Side-chain recognition between a minibinder and a bacterial response regulator

The surface covered by the binder was an acid-rich helix and its neighbouring loops on a response regulator from Pseudomonadota. The binder was a 67-residue protein with three helices. All structures and outcomes described here came from computation, and no binding was measured.

Target sequence: MIKNHFIIAIVDDDIRLLESMEDLLESAGYNVCCYHSAVSLLRKGMSDIDLIITDISMPEMDGFELMKIVRRISPKTPVFLITGRHEIADQRRAQEVSYLFRKPFDEKELLTAIGKVLHEHLEED

Starting binder sequence: PSYYEMARIINPEVRRRLIARLFRRLARFAAELARAARSGADEDDRELLEWHIRFFMRRLFWFLAIQ

This is the structural model for those sequences.
């Protein structure tokens, strides 16, 4: 059975990026929940979330820290990292993770990656 | 499904709502860019506004082109 209603969490302290991502993902037919911080996502809980897309540079808890927590609490939930155009140190650290996108990101590449990971959550056994 | 497949199944009423939101957001950012240009705002702030404007325009153009 193919799930048709995926919920994607967007985590970024920049409202402008949240709005841009919301428009992109909803235009592609996804449901979107926006969070201004990693802490607010963790407080709300992740039980209904199929994918997390988080900025790396955030106050209090950065995107790498969030990814580590998600891998412990909900290991089947994929996490995409977004880096700023001037975040050189983040690029080096992120080369060892599965999904990193630099602003301004290629919309087609992002949506293709989203489709790939969400379809691979389909039950086969 | 792919981006294109998902976009084709969007309810027309939802599509109209999303287009209206894109117009509002585009208008807001365009006004912000105009003020920043007149006031001599920081180059990084202007570049960020331009990036968002191009982003919203691509979404809007895509919606208008597929119908």
């Amino acid at each position: 059975m193919i799930k048709n209603h995926f919920i994607i969490a967007i985590v970024d302290d920049d409202i402008r990026l949240l709005e841009s991502m919301e428009d992109l993902l909803e235009s592609a037919g996804y449901n979107v929940c926006c969070y201004h911080s990693a802490v607010s996502l963790l407080r709300k809980g992740m039980s209904d979330i199929d994918l997390i897309i988080t900025d790396i540079s955030m106050p209090e808890m950065d995107g790498f820290e969030l990814m580590k927590i998600v891998r412990r609490i909900s290991p089947k939930t994929p996490v995409f990292l977004i880096t700023g155009r001037h975040e050189i140190a983040d690029q080096r650290r992120a080369q060892e993770v599965s999904y990193l996108f630099r602003k301004p990101f290629d919309e087609k590449e992002l949506l293709t990656a989203i489709g790939k990971v969400l379809h691979e959550h389909l039950e086969e056994d | 499904p792919s981006y294109y497949e998902m976009a084709r199944i969007i309810n027309p009423e939802v599509r109209r709502r999303l287009i209206a939101r894109l117009f509002r957001r585009l208008a807001r950012f365009a006004a912000e860019l105009a003020r920043a240009a007149r006031s001599g705002a920081d180059e990084d702030d202007r570049e960020l506004l331009e990036w968002h404007i191009r982003f919203f325009m691509r979404r809007l153009f895509w919606f208008l082109a597929i119908q």

The target helix presented Arg16, the acidic Glu19, Glu22, Asp23 and Glu26, and the uncharged Ser20, Leu24 and Ser27. Binder helix 2 faced the acids, while helix 3 lay over Ser20 and Leu24 and reached the target's Arg85, Pro104, Phe105 and Glu107. Helix 1 rested near target Ala28. Each mutant was compared with its parent, the best design up to that point.

1. Arg17→Lys with Leu18→Phe came out behind the starting design in the prediction. In the parent, binder Arg17 had no persistent contact, while Leu18 lay against target Glu26. The mutant could not be placed on the target with confidence. An aromatic ring may have fitted poorly beside Glu26, but the two mutations were not tested apart.

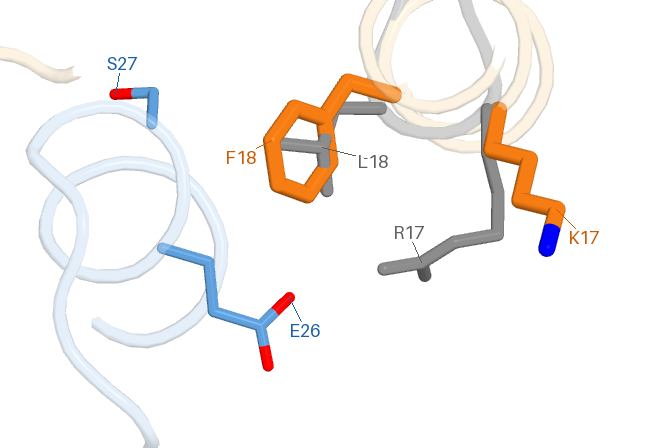
Leu18→Phe and Arg17→Lys near target Glu26 and Ser27, with old side chains in gray, new ones in orange and target residues in blue. Throughout, dashed lines are the polar contacts of just the one model drawn; some don't hold up in repeat predictions, and the text doesn't count them.

2. The mutant carrying Tyr3→Trp and Arg25→His came out far behind in the prediction. Binder Tyr3 had rested on target Ala28 and Leu111. Arg25 had formed salt bridges with target Glu19, Glu22 and Asp23 and a hydrogen bond to the Glu19 backbone. No reliable binding geometry emerged. Histidine, shorter and mostly uncharged, probably could not sustain that network, although the larger Trp3 may also have contributed.

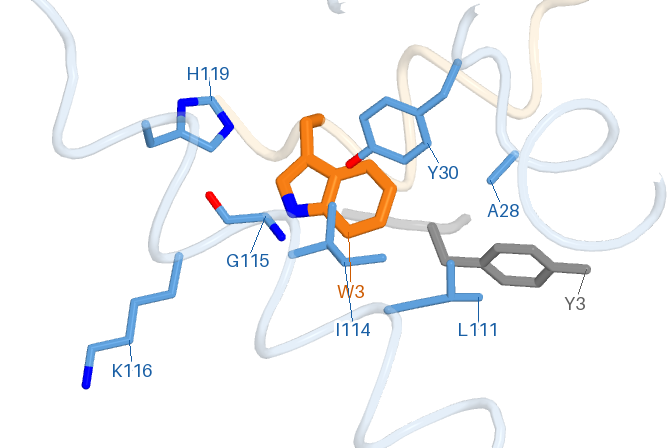
Tyr3→Trp laid onto the parent's pose, with target residues including Ala28, Tyr30 and Leu111.

3. Arg28→Asp together with Phe55→Ile came out level with the parent in the prediction. Binder position 28 lost its salt bridge to target Glu19, and Ile55 only grazed target Ser20, Leu24 and Glu107, which the phenyl ring had covered. Binder Arg59 also lost its pairing with target Glu107. New contacts may have compensated, as binder Asp44, Leu49 and Trp51 engaged target His86, Arg16 and Lys103, respectively.

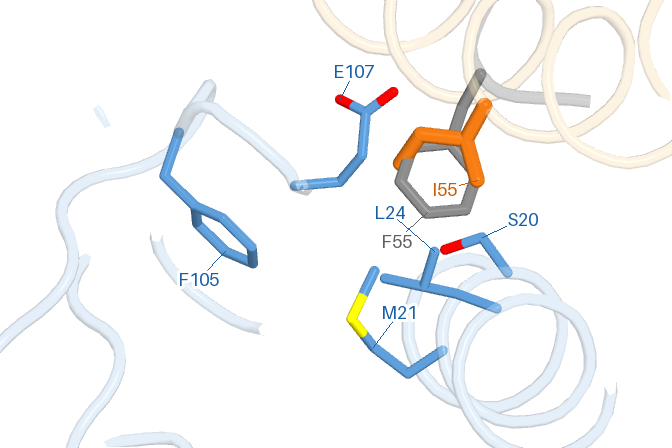
Phe55→Ile among target Ser20, Met21, Leu24, Phe105 and Glu107.

4. Glu32→Gln, made alone, left the prediction essentially unchanged. Binder Glu32 had formed a salt bridge with target Arg16, whereas the neutral amide merely brushed it. This ion pair therefore seemed to contribute little, as often happens when water competes for both charges.

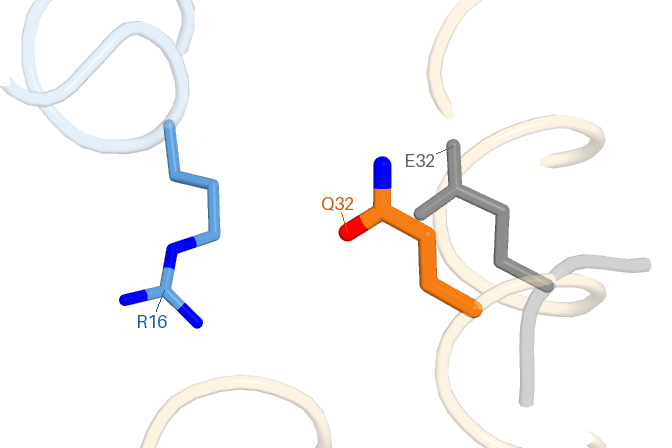
Glu32→Gln beside target Arg16.

5. With Pro1→Met and Ala7→Ser, the mutant came out about even in the prediction. Binder Pro1 had been in faint contact with target His119, and Met1 found no lasting partner. Ala7 had skimmed target Ser27; Ser7 instead settled against target Ala28, which binder Met6 ceased to contact. One small contact had apparently been traded for another.

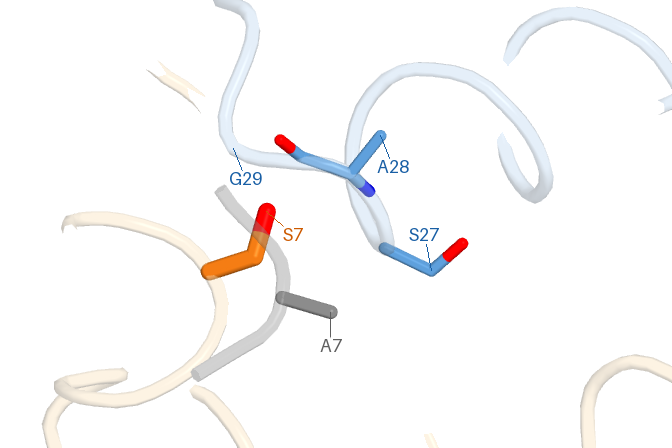
Ala7→Ser near target Ser27, Ala28 and Gly29.

6. Phe55→Val with Phe56→Met came out far ahead in the prediction, and this mutant became the parent. Binder Val55 retained target Leu24 and Glu107 but gave up Ser20. Met56 retained target Ser20 but gave up Glu19 and Asp23. The binder shifted, bringing its Asp44 into a hydrogen bond with target His86 and its Leu48 and Trp51 against target Lys103, while helix 1 lost contacts with target Ser27 and Ala28. Smaller, nonaromatic side chains may have let helix 3 seat better on this partly polar surface. Neither mutation could be credited alone.

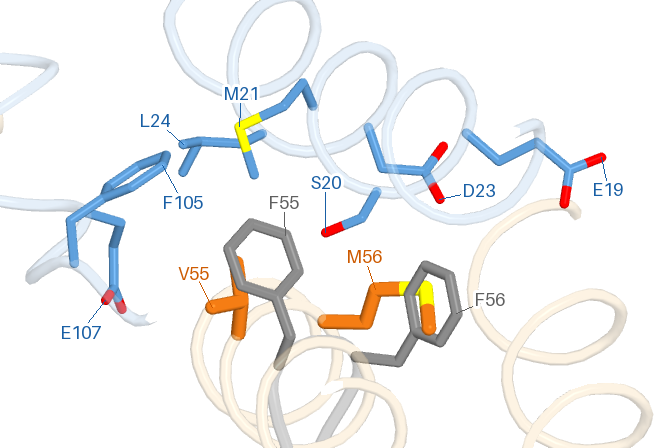
Phe55→Val and Phe56→Met with target residues including Ser20, Asp23, Leu24 and Glu107.

7. Arg21→Trp and Phe29→Gln yielded a mutant that came out far behind the new parent in the prediction. Binder Arg21 had lain along target Glu22 and paired with Asp23 and Glu26, while Phe29 had rested on target Arg16. The mutant's position on the target was uncertain. It lacked both a positive charge among the acids and an aromatic face beside the arginine, and either loss could have mattered.

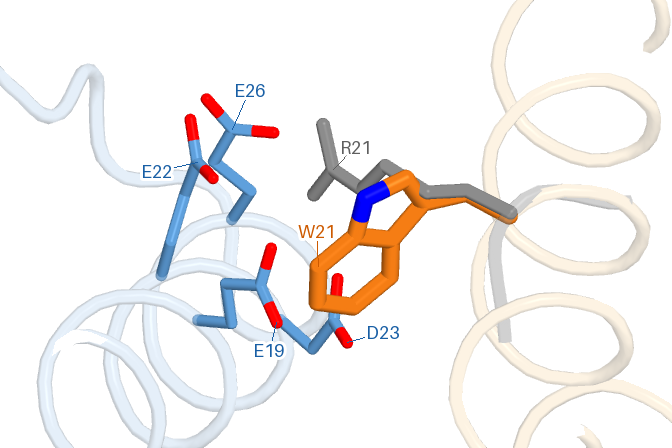
Arg21→Trp laid onto the parent's pose, facing target Glu19, Glu22, Asp23 and Glu26.

8. The combination of Leu18→Tyr and Leu22→Ile came out well behind in the prediction, by a large margin. Both binder positions kept their partners, Tyr18 against target Glu26 and Ile22 against target Asp23. The binder moved, however, and its Trp51 parted from target Lys103. The local contacts did not explain so large a loss.

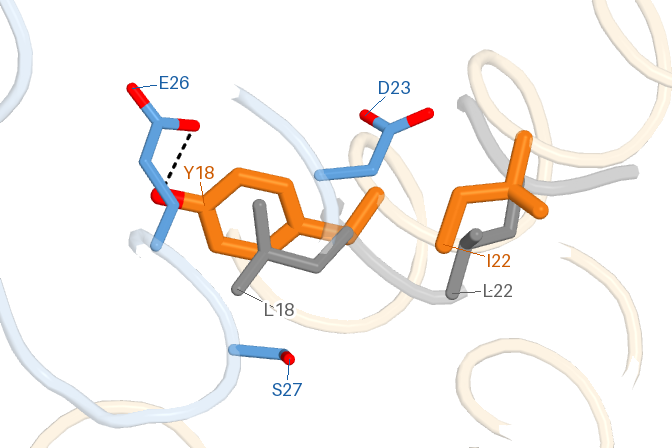
Leu18→Tyr and Leu22→Ile against target Asp23, Glu26 and Ser27.

9. For Leu48→Asn with Arg59→Asn, the mutant came out far behind in the prediction. Binder Leu48 had lain against target Lys103, but Asn48 made no sustained contact. Arg59 had covered target Leu24 and hydrogen-bonded to the side chain and backbone of Ser27; Asn59 scarcely reached them. As the binder shifted, its Ile10 regained target Ser27, but its Arg25 lost the salt bridge to target Glu19. The short, polar amides probably offered too little reach and hydrocarbon surface.

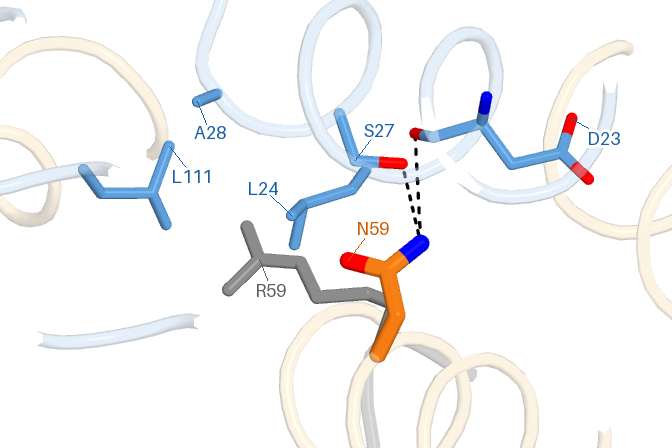
Arg59→Asn near target Asp23, Leu24 and Ser27.

10. Leu48→Met with Arg59→Leu came out on a par with the parent in the prediction. Binder Met48 contacted target Lys103 and Pro104, and Leu59 lay on target Asp23, Leu24 and Ser27 without the arginine's hydrogen bonds. The binder shifted, and its Trp51 exchanged target Lys103 for Leu17. Set beside the asparagines, this result suggested that nonpolar contact at one or both positions mattered more than the charge or hydrogen bonds of Arg59.

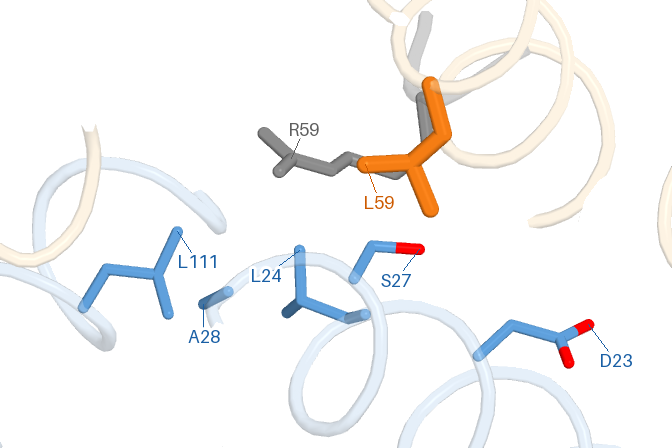
Arg59→Leu with target Asp23, Leu24, Ser27, Ala28 and Leu111.

11. The single mutation Arg21→Asn came out far behind in the prediction. Binder Arg21 had bridged target Asp23 and Glu26 while lying along Glu22, and with asparagine no dependable placement was found. Here the loss could be assigned to one position. Since the mutant containing Trp21 had also fared badly, the site appeared to need a long, positively charged side chain.

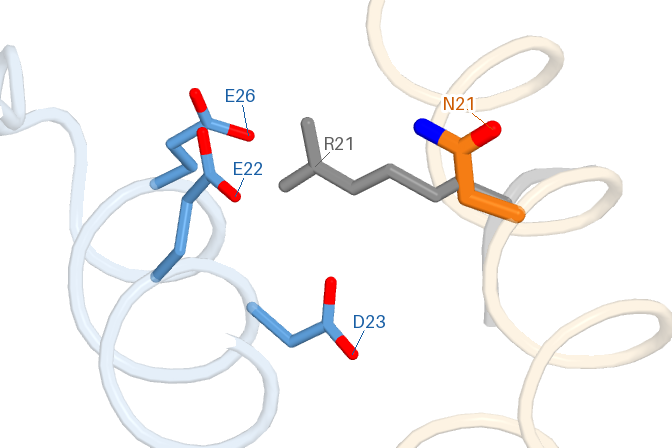
Arg21→Asn facing target Glu22, Asp23 and Glu26.

12. Pro1→Ser with Leu22→Ile came out ahead in the prediction, and both mutations were carried forward. Binder Pro1 had lacked a stable partner, and Ser1 only brushed target Glu124. Ile22 lay on target Asp23 as leucine had, and binder Ile10 returned to target Ser27. These small differences did not clearly explain the gain. Because Ile22 was acceptable here, Tyr18 became the likelier cause of the loss in mutant 8, in keeping with the setback that accompanied Phe18.

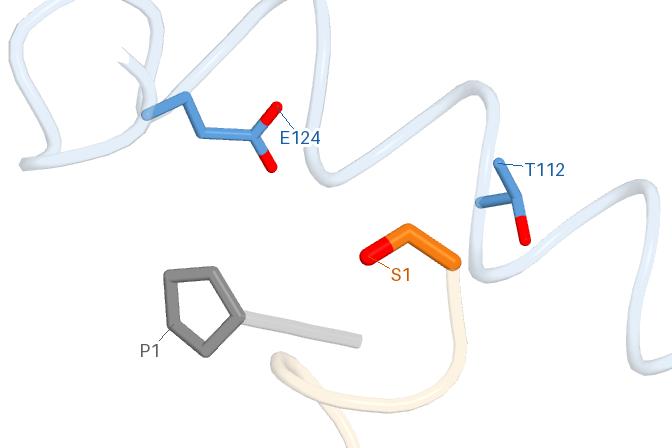
Pro1→Ser near target Thr112 and Glu124, with the parent laid onto the mutant's pose.

13. Val14→Phe came out ahead in the prediction and gave the next parent. Binder Val14 had made no regular contact, whereas the longer Phe14 reached target Glu26. The binder shifted so that its Tyr4 met target Asn4 and its Glu5 met target Gly29 and Tyr30, although Ile10 left target Ser27. The gain belonged to this one mutation, and may have arisen both from the ring covering the glutamate's hydrocarbon portion and from the reseating of helix 1.

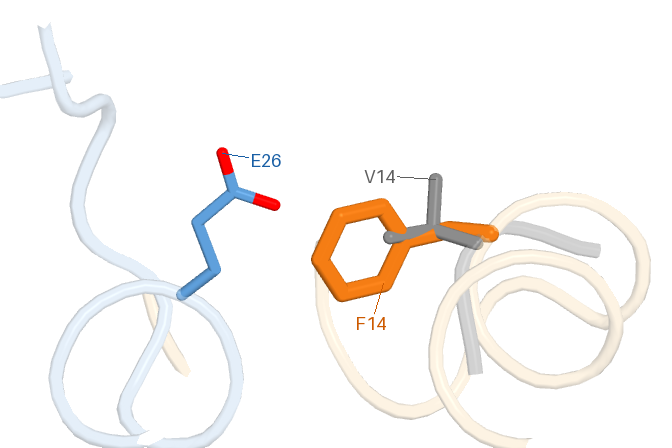
Val14→Phe beside target Glu26.

14. When Arg25→Ile was combined with Asp45→Glu, the mutant came out far behind in the prediction. Binder Asp45 had only skirted target Arg16, while Arg25 had remained paired with target Glu19, Glu22 and Asp23. The mutant had no well-defined placement. Isoleucine could supply neither charge nor side-chain hydrogen bonds, making it the probable cause. This agreed with the His25 mutant, though neither replacement was tested alone.

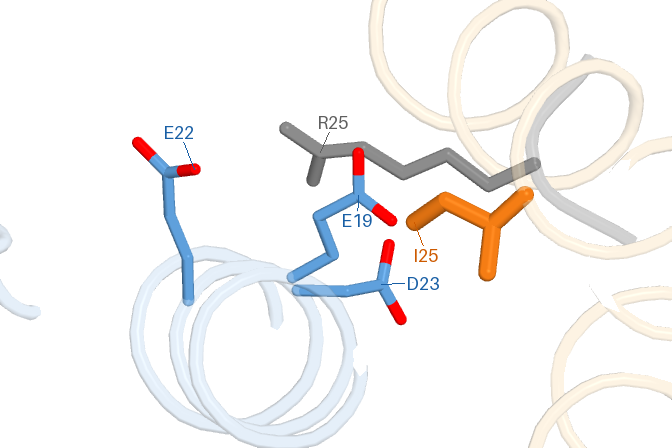
Arg25→Ile facing target Glu19, Glu22 and Asp23.

15. Trp62→Phe made no appreciable difference in the prediction. Either ring at this binder position made only glancing contact with target Ser27, although binder Leu48 settled more fully against target Lys103 in the mutant. Position 62 seemed too peripheral for ring size to matter, and tryptophan was kept.

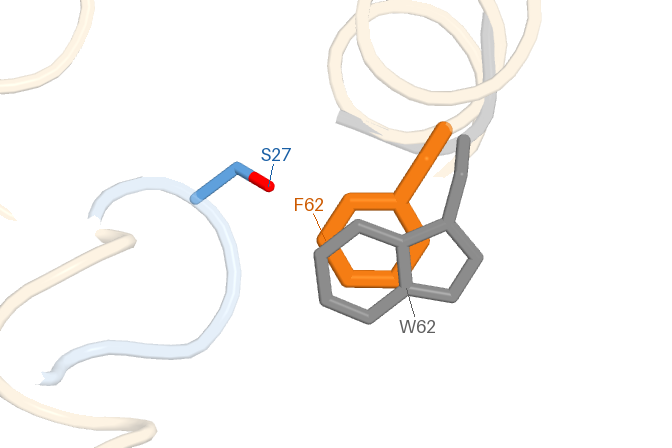
Trp62→Phe near target Ser27.

16. Leu48→Met and Arg59→Leu, now made in the parent containing Phe14, came out level in the prediction. Binder Met48 lay against target Lys103 and Pro104, which Leu48 had only grazed. Leu59 covered target Asp23, Leu24 and Ser27 but lacked the arginine's hydrogen bond to Ser27. The binder shifted and lost the contacts its Tyr4 and Glu5 had gained, perhaps offsetting the added packing. The parent was retained.

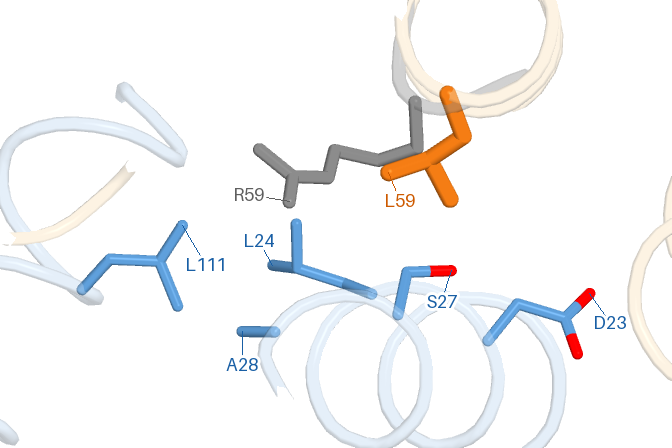
Arg59→Leu in the Phe14 background, near target Asp23, Leu24 and Ser27.

The best design overall was mutant 13, which carried Pro1→Ser, Val14→Phe, Leu22→Ile, Phe55→Val and Phe56→Met. It came out far ahead of the starting design in the prediction, and its interface was modelled with confidence.

Final binder sequence: SSYYEMARIINPEFRRRLIARIFRRLARFAAELARAARSGADEDDRELLEWHIRVMMRRLFWFLAIQ

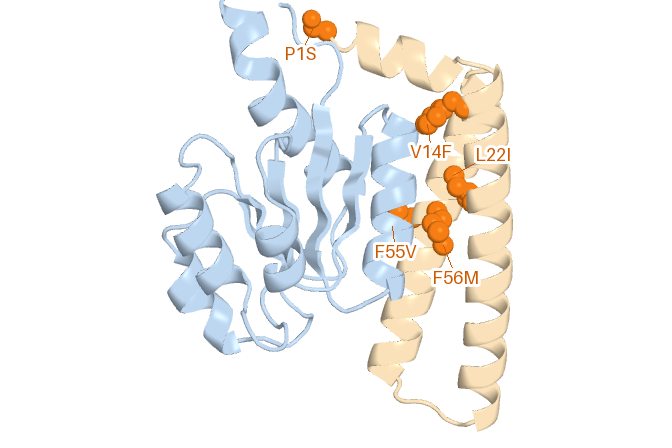
The final complex, with the target in pale blue, the binder in pale orange and side chains that differ from the start as orange spheres.

The predictions favored, above all, long cationic side chains facing target Glu19, Glu22, Asp23 and Glu26. Binder Arg21 had the most direct support, and both mutants lacking Arg25 came out far behind. The ion pairs of binder Arg28 and Glu32 appeared more expendable. Around the arginines, the preferred binder had phenylalanine at 14 and leucine at 18 against target Glu26, and isoleucine at 22 against target Asp23.

On helix 3, the predictions favored valine at 55 with methionine at 56 over target Ser20, Leu24 and Glu107. Binder positions 48 and 59 accepted side chains with substantial hydrocarbon surface, either leucine with arginine or methionine with leucine. Binder Trp51, on target Lys103, Pro104 and Phe105, and His52, on target Arg16, Leu17 and Ser20, completed the modelled contact but were never varied. The features to avoid, judged mostly from paired mutations, were neutral residues at binder positions 21 and 25, an aromatic ring at 18, phenylalanines at both 55 and 56, and short polar side chains at both 48 and 59.